# A nanobody on the helical face of an RCK C-terminal domain-containing protein

The surface this nanobody covers on its target, an RCK C-terminal domain-containing protein, is mostly helical. Acidic and polar side chains run along one stretch, while leucines, methionines and a valine provide nonpolar ground that extends across a short loop. All structures and effects on binding described here are computed predictions, and none has been measured at the bench.

Target sequence: MRNLAQILREMRSINEIMSITASTSVLLGDKNLAKVVVELHEKLKHVRDEAYRLLFGLRGIKKDVLITITDIVENISDMADSAEDMANLVIRGKELHPTLRSVLDEEERRAFLVQIKHGPLVGRSLMELNLETKAGVRVLAIKRGERWMISPAGKEKLRENDLLLCVGKEKGKDLLKKAIAGTVKI

Starting nanobody: EVQLVESGGGLVQAGGSLRLSCAASGRTFLLNAMGWFRQAPGKERTFVARISLLGFRTYYADSVKGRFTISRDNAKNTVYLQMNSLKPEDTAIYYCAAYAYLALGGRKIYWGQGTQVTVSS

Predicted structure:
Amino acid sequence: MRNLAQILREMRSINEIMSITASTSVLLGDKNLAKVVVELHEKLKHVRDEAYRLLFGLRGIKKDVLITITDIVENISDMADSAEDMANLVIRGKELHPTLRSVLDEEERRAFLVQIKHGPLVGRSLMELNLETKAGVRVLAIKRGERWMISPAGKEKLRENDLLLCVGKEKGKDLLKKAIAGTVKI
Amino acid sequence: EVQLVESGGGLVQAGGSLRLSCAASGRTFLLNAMGWFRQAPGKERTFVARISLLGFRTYYADSVKGRFTISRDNAKNTVYLQMNSLKPEDTAIYYCAAYAYLALGGRKIYWGQGTQVTVSS
Repeated sequence: MRNLAQILREMRSINEIMSITASTSVLLGDKNLAKVVVELHEKLKHVRDEAYRLLFGLRGIKKDVLITITDIVENISDMADSAEDMANLVIRGKELHPTLRSVLDEEERRAFLVQIKHGPLVGRSLMELNLETKAGVRVLAIKRGERWMISPAGKEKLRENDLLLCVGKEKGKDLLKKAIAGTVKI
Repeated sequence: EVQLVESGGGLVQAGGSLRLSCAASGRTFLLNAMGWFRQAPGKERTFVARISLLGFRTYYADSVKGRFTISRDNAKNTVYLQMNSLKPEDTAIYYCAAYAYLALGGRKIYWGQGTQVTVSS
């Protein structure tokens, strides 16, 4: 059973992932990234409901503490709502207002999706691959089957057909794609 | 800094309408949601309405649902409150609010100086 702090950390992680993914989806017009934002928003709502169920069940909690935690949950939800709204613009083929778009364009790192095929990375852990040091790429989440694994642990071993949501610069993305294909050693 | 300037308040008879405006300037890229609060004489400031960054989500206090409409124009960094079917109970100073959400889940709220709305019988 998870405690409230673990639930709040997951909410923050999902929100952070949604934010950069939504921003990249707007900048590139990438509907696949936008759809991932919508999927992650559904996961966030589930985690948020878990937070409220725990919070509602607490006994003897001071009202000021309850108010503060409720505000944090609501603030994270509002940020995630905004990320989903941006993703929905992309899905509908609409443009973000130029002033807001210019702020997003200041970030050089972009979210991207890569799928693990049969090959040299299958069975290797994220810690062994050390993608951040070697390629400047961070794995934000893994979709395995129909489920998203948020902020996967270093011990997590890659499986064939894993869909990785990553963040990095173009050079790191290219290196990772080549490593998946087996054309470079990583 | 973010600066918020409200306008459009005034005196109106019960059943009448007013449209409030709030223009944001300064570091507006820090803002997410915007909204309105009000404070009647001798009372605490209370929530009236809020609108999300892109305008797709709106929220209202029960006391104003169906009578007030919040909207925003991001090209002008301006939020509006259309107030219809006004009642004497709506008399208050109306404050524009802008939300800047922080990485750890906190928030900072920027406030305008307020605009007086007075609804006479």

Residues are numbered sequentially along each chain, without an antibody numbering scheme, and belong to the binder unless marked as the target's. Each design is compared with the baseline, the best design so far, and its edits carry forward only if it does better.

## CDR2 and the surface around target Leu89

The first design combines F56L and L102K. Phe56 in CDR2 rests on target Asp85 and Leu89, while Leu102 in CDR3 only grazes target Met79. Predicted affinity falls. Leu56 still meets target Asp85 but no longer Leu89, Lys102 remains marginal, and Asn32 in CDR1 loses its hydrogen bond to target Ser82. Either the missing ring or a charge placed near methionine could be responsible.

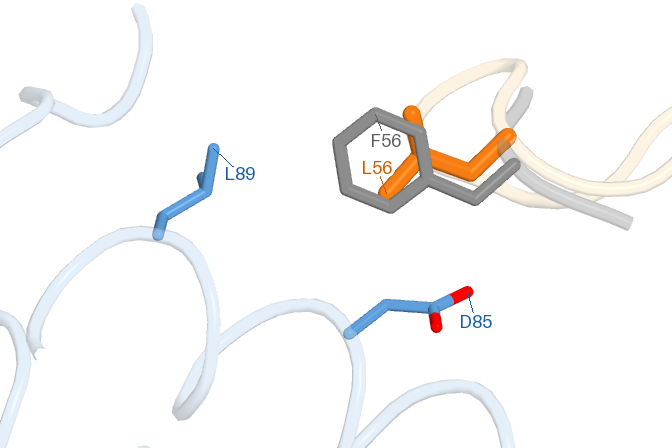
F56L beside target Asp85 and Leu89, with the old side chain gray, the new one orange and target residues blue. These views use one predicted model apiece and draw its polar contacts as dashes; the text follows the consensus of the predictions, so the two can differ.

The next design carries S52A and L54I, both in CDR2. Ser52 brushes target Asp85, and Leu54 nestles among target Asp85, Met86, Leu89 and Leu96. This design is far less likely to bind, by the model, and has no reliable placement on the target. Isoleucine branches closer to the backbone than leucine and may fit this niche poorly, although the loss of the serine hydroxyl could also matter.

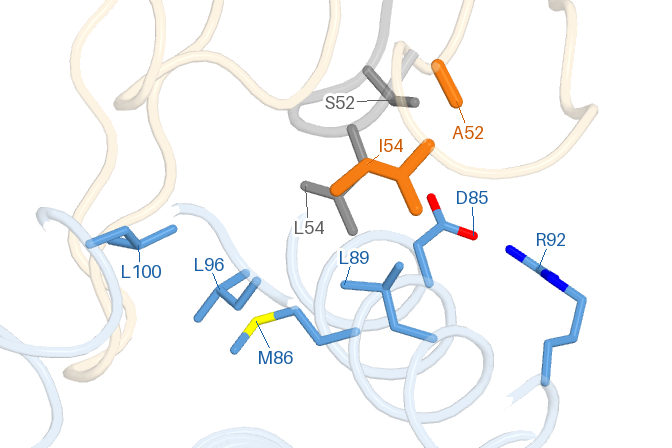
L54I and S52A with target Asp85, Met86, Leu89, Arg92, Leu96 and Leu100.

L54M alters the same leucine, this time alongside G105A in CDR3, where the Gly105 backbone hydrogen-bonds to target Asn75. Predicted affinity falls steeply, and the complex is too uncertain to read contacts from. Methionine is nonpolar but lacks leucine's forked shape, while alanine restricts backbone angles open to glycine. Either might disturb a close fit.

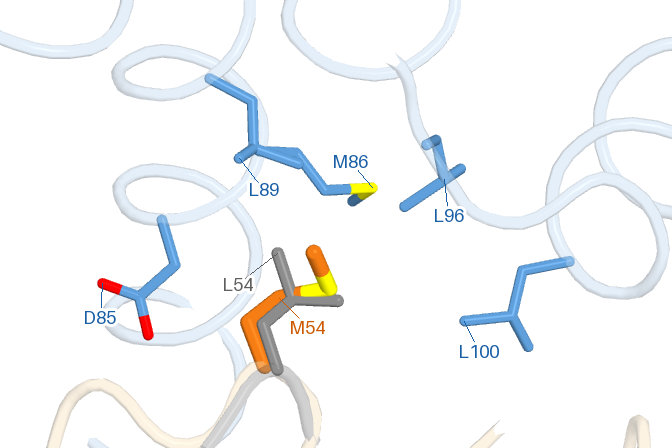
L54M laid onto the baseline pose, among target Asp85, Met86, Leu89, Leu96 and Leu100.

## The flanks near target Val103 and Asn75

F29G and R107L change opposite sides of the interface. Phe29 in CDR1 lies against target Val103, and Arg107 in CDR3 against target Asn75. The pair underperforms in silico. Gly29 only skims target Val103 and Leu104, Leu107 hardly reaches target Met79, and the nanobody shifts. Thr28, Asn32 and Leu53 now meet target Val103, Met79 and Met86, respectively, but Asn32 loses its hydrogen bond, Leu54 leaves target Leu96, and Phe56 leaves target Leu89. The original flanking side chains may help hold the other contacts in register.

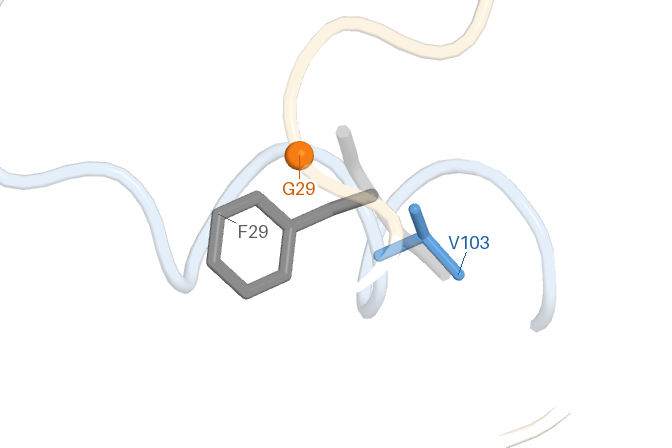
F29G beside target Val103, with the old binder laid onto the new pose.

F56L returns with A100Q, again replacing the ring over target Asp85 and Leu89. Ala100 in CDR3 has no consistent contact with the target. Predicted affinity is about unchanged, so the starting nanobody remains the baseline. Gln100 finds no steady partner, Leu56 loses target Leu89, and the Asn32 hydrogen bond disappears. Leu30 settles on target Thr99 and Leu100, and Leu31 on target Val103, as Leu53 and Phe29 give up that patch. The losses shared with the first design thus appear tolerable here, perhaps because the CDR1 leucines compensate.

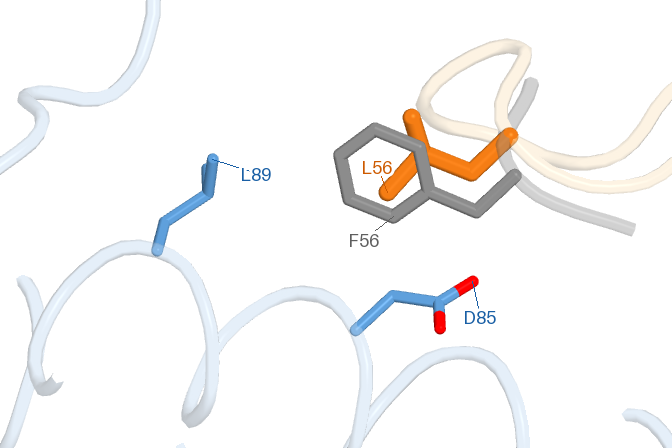
F56L next to target Asp85 and Leu89.

## The acidic helix and its neighbours

R57Y is paired with L104Y. Arg57 in CDR2 lies along target Asp81 and forms salt bridges with target Asp81, Glu84 and Asp85, whereas Leu104 in CDR3 makes glancing contact with target Arg12 and Ile72. The result is a large fall in predicted affinity. Tyr57 sits against target His41, Asp81 and Glu84 and hydrogen-bonds to the glutamate, but Tyr104 has no stable contact. Ser52 and the Leu53 backbone gain hydrogen bonds to target Asp85, and Leu53 trades target Leu100 for Ser82. These neutral contacts probably cannot replace a positive charge amid clustered carboxylates, though the bulk of Tyr104 may contribute.

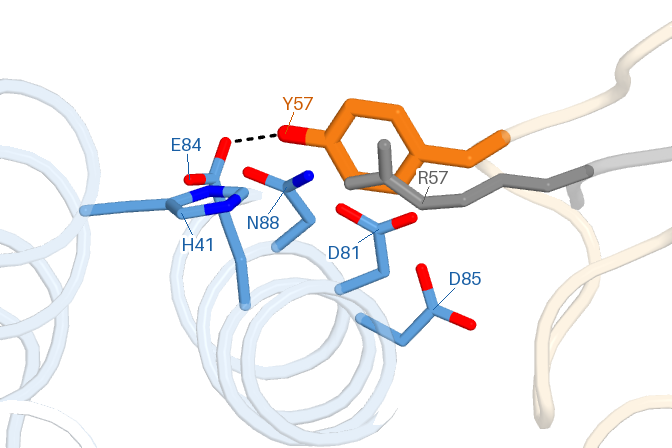
R57Y with target His41, Asp81, Glu84, Asp85 and Asn88.

In CDR3, L104S and G105K replace the leucine near target Arg12 and Ile72 and the glycine bonded to target Asn75. The design underperforms badly in silico, with no dependable binding geometry. Both designs that replace Gly105 have fared poorly, suggesting that the loop needs glycine's flexibility or small size there, but each includes another edit.

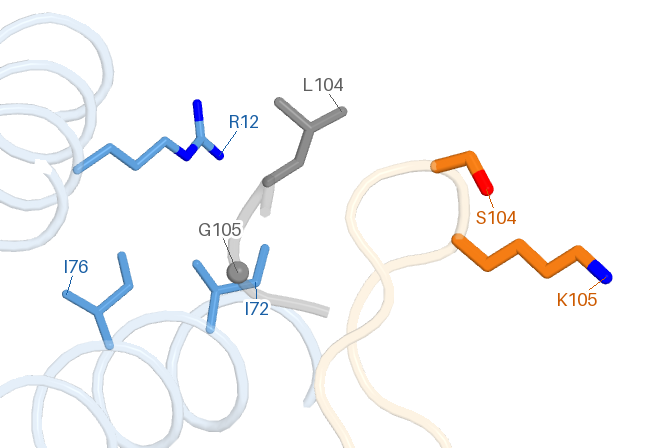
L104S and G105K laid onto the baseline pose, near target Arg12, Ile72 and Ile76.

N32Y and Y101H alter the middle of the interface. Asn32 hydrogen-bonds to target Ser82, and Tyr101 spreads over target Asn75, Asp78 and Met79, with a hydrogen bond to the aspartate. By the model, binding becomes much less likely, and no trustworthy arrangement emerges. Tyrosine may be too large for position 32, and histidine may be too short to reproduce the contacts of Tyr101.

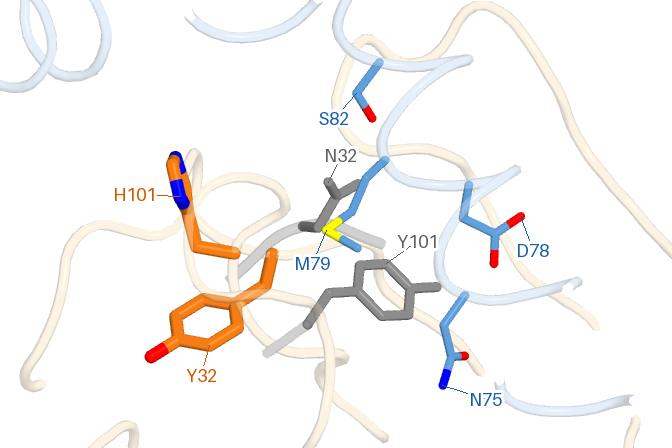
Y101H and N32Y laid onto the baseline pose, with target Asn75, Asp78, Met79 and Ser82.

Another design joins N32G to F56Y, changing the partner of target Ser82 and the ring on target Asp85 and Leu89. Predicted affinity falls sharply, leaving the nanobody's position unresolved. Glycine has no side chain to offer the serine, which is a plausible cause, but this pair alone cannot separate that loss from the added hydroxyl at position 56.

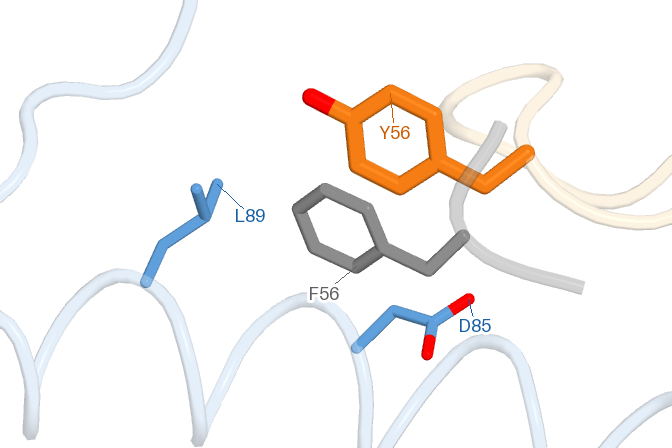
F56Y beside target Asp85 and Leu89.

R57K and L104Q exchange the arginine at the target's acidic cluster for lysine, and the leucine near target Arg12 and Ile72 for glutamine. The design is far less likely to bind, by the model, and its contacts cannot be assigned. Lysine preserves the charge, so charge alone may be insufficient: arginine's broad guanidinium group can share hydrogen bonds among carboxylates in ways an amine cannot. A cost from Gln104 is also possible.

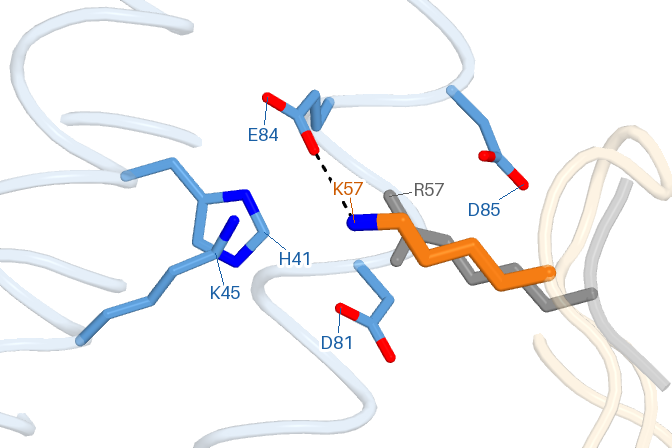
R57K with target His41, Lys45, Asp81, Glu84 and Asp85.

N32D now accompanies F56Y, at the positions facing target Ser82 and target Asp85 and Leu89, respectively. In silico, the combination underperforms by a wide margin and yields no convincing complex. Aspartate is about the size of asparagine, but it brings a negative charge toward an already acidic helix, so repulsion is a reasonable inference.

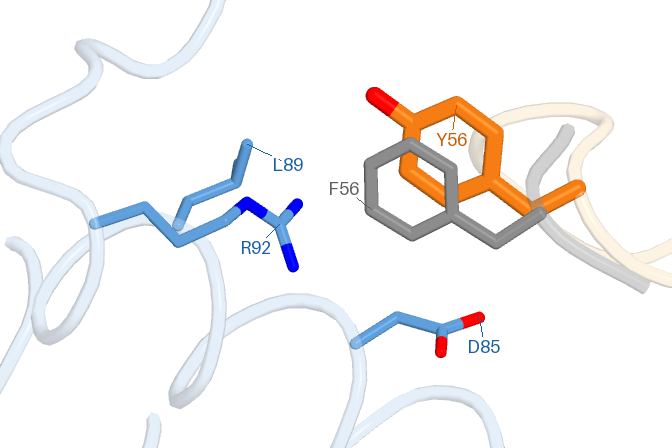
F56Y near target Asp85, Leu89 and Arg92.

R57I and L102V put branched nonpolar residues in place of the salt-bridging Arg57 and of Leu102, which skims target Met79. Predicted affinity falls a long way, and the binding mode is uncertain. Isoleucine cannot form salt bridges. Aromatic, basic and aliphatic replacements for Arg57 have all accompanied heavy losses, which points to arginine itself, although none is tested alone.

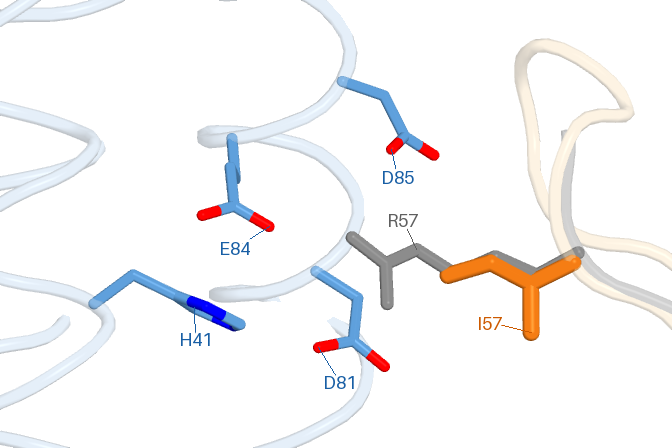
R57I laid onto the baseline pose, beside target His41, Asp81, Glu84 and Asp85.

## The rims of CDR2 and CDR3

With the starting nanobody still the baseline, L53Y and L104V change Leu53, which leans on target Leu100, and Leu104, at the edge of target Arg12 and Ile72. The model rates this design much less likely to bind and cannot place it with confidence. A rigid tyrosine ring may crowd the space around position 53, or valine may constrain the CDR3 backbone.

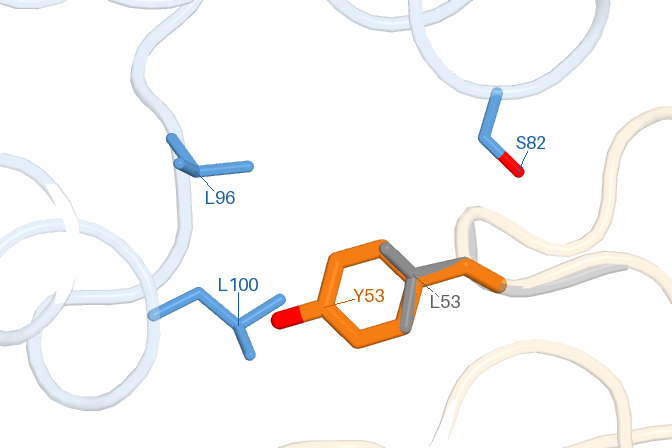
L53Y laid onto the baseline pose, with target Ser82, Leu96 and Leu100.

F56Y is next combined with L104G, adding a hydroxyl to the ring on target Asp85 and Leu89 and removing the side chain near target Arg12 and Ile72. Predicted affinity rises, and this design becomes the baseline. Both positions keep their former neighbours, so the contacts do not explain the gain. Glycine may ease the CDR3 turn, or tyrosine may suit a partly polar rim. Since Tyr56 is acceptable here, the Asn32 edits are the likelier cause of the earlier losses involving F56Y.

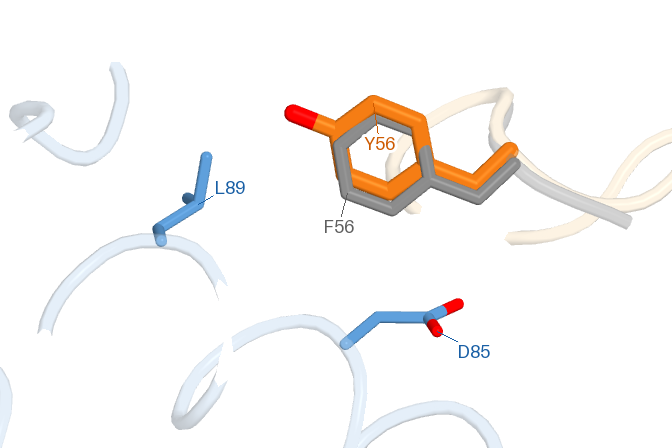
F56Y against target Asp85 and Leu89.

On this baseline, L102A shortens the leucine that brushes target Met79, and R107K replaces the arginine lying on target Asn75. The design performs about equally in silico, and neither edit is kept. Ala102 stays marginal, while Lys107 retains target Asn75 and adds a salt bridge to target Asp71. Elsewhere, Arg27 pairs with target Glu106 and Leu30 meets target Thr99 and Leu100, but Phe29 leaves target Val103 and Asn32 loses its hydrogen bond. The gains and losses may roughly cancel.

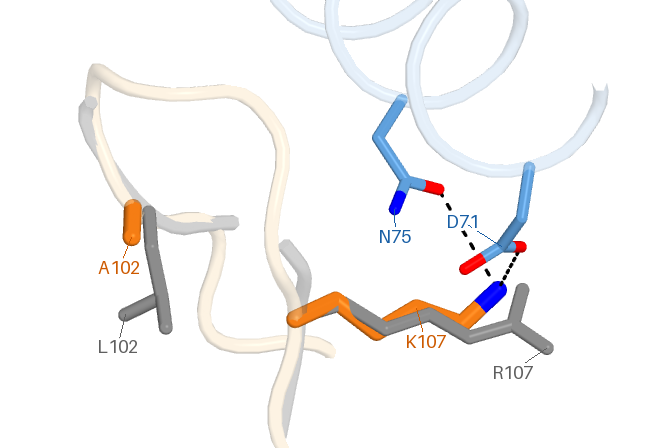
R107K and L102A with target Asp71 and Asn75.

A33S in CDR1 and A100Q in CDR3 replace alanines that have no lasting contact with the target. This design outperforms the baseline in silico, and both edits carry forward. Neither Ser33 nor Gln100 engages the target steadily, though Leu53 gains contact with target Ser82. The benefit may be indirect, arising from how the loops are supported. A100Q appeared earlier in a design with no net change, but with a different partner, so neither edit can take sole credit.

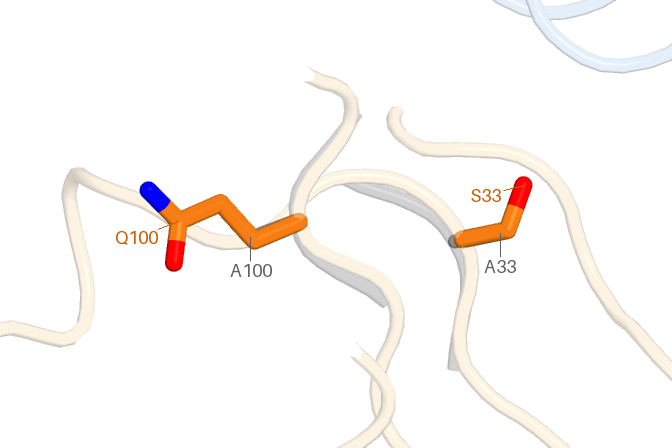
A33S and A100Q, with no target residue close enough to be drawn.

L102F and G106S enlarge CDR3 residues that lightly touch target Met79 and Asn75, respectively. The design is more likely to bind, by the model, and becomes the baseline. Phe102 and Ser106 still only graze those partners, but Ala103 now rests against target Glu16. The edits may adjust the loop's shape, since their own contacts offer little explanation.

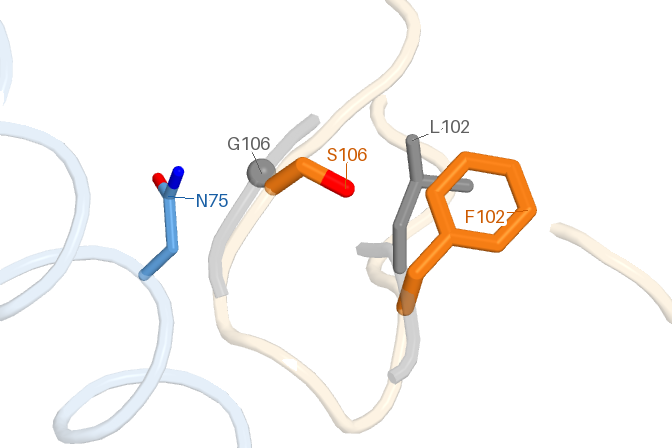
L102F and G106S near target Asn75.

## The interface as a whole

The best design overall carries A33S, F56Y, A100Q, L102F, L104G and G106S. It far outperforms the starting nanobody in silico, and its interface is predicted with confidence.

Final nanobody: EVQLVESGGGLVQAGGSLRLSCAASGRTFLLNSMGWFRQAPGKERTFVARISLLGYRTYYADSVKGRFTISRDNAKNTVYLQMNSLKPEDTAIYYCAAYQYFAGGSRKIYWGQGTQVTVSS

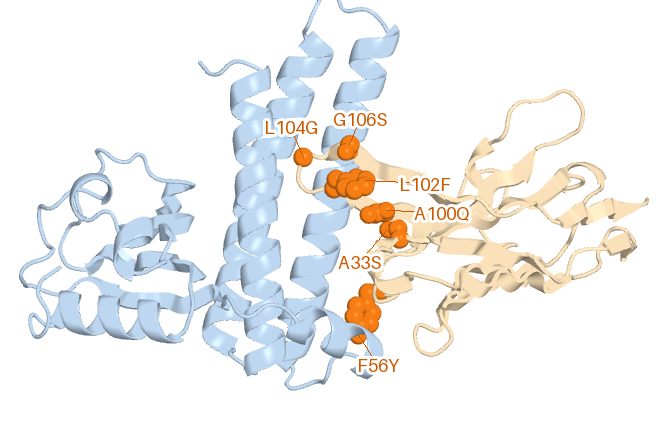
The final complex, with the target pale blue, the binder pale orange and side chains that differ from the start as orange spheres.

The predictions favor a binder that meets the target's acidic helix with positive charge. Arg57 bridges target Asp81, Glu84 and Asp85, and in the final complex Arg50 pairs with target Asp78 and Arg107 with target Asp71. Lysine appears tolerable at position 107, whereas position 57 seems to need arginine. Among these charges, the model prefers neutral hydrogen-bonding partners: Asn32 for target Ser82, Tyr101 for target Asp78 and the Gly105 backbone for target Asn75.

On the nonpolar surface, the favored arrangement has Leu54 among target Met86, Leu89 and Leu96, an aromatic ring at position 56 over target Leu89, and Phe29 on target Val103. Because every edit comes in a pair, preferences at single positions remain inferences. With that caution, the predictions argue against replacing Asn32, Leu54, Arg57, Tyr101 or Gly105, even with close chemical relatives, and against a bulky ring at position 53. They favor keeping that core intact while adjusting its surroundings, with glycine at position 104 and changes to loop residues that touch the target lightly or not at all.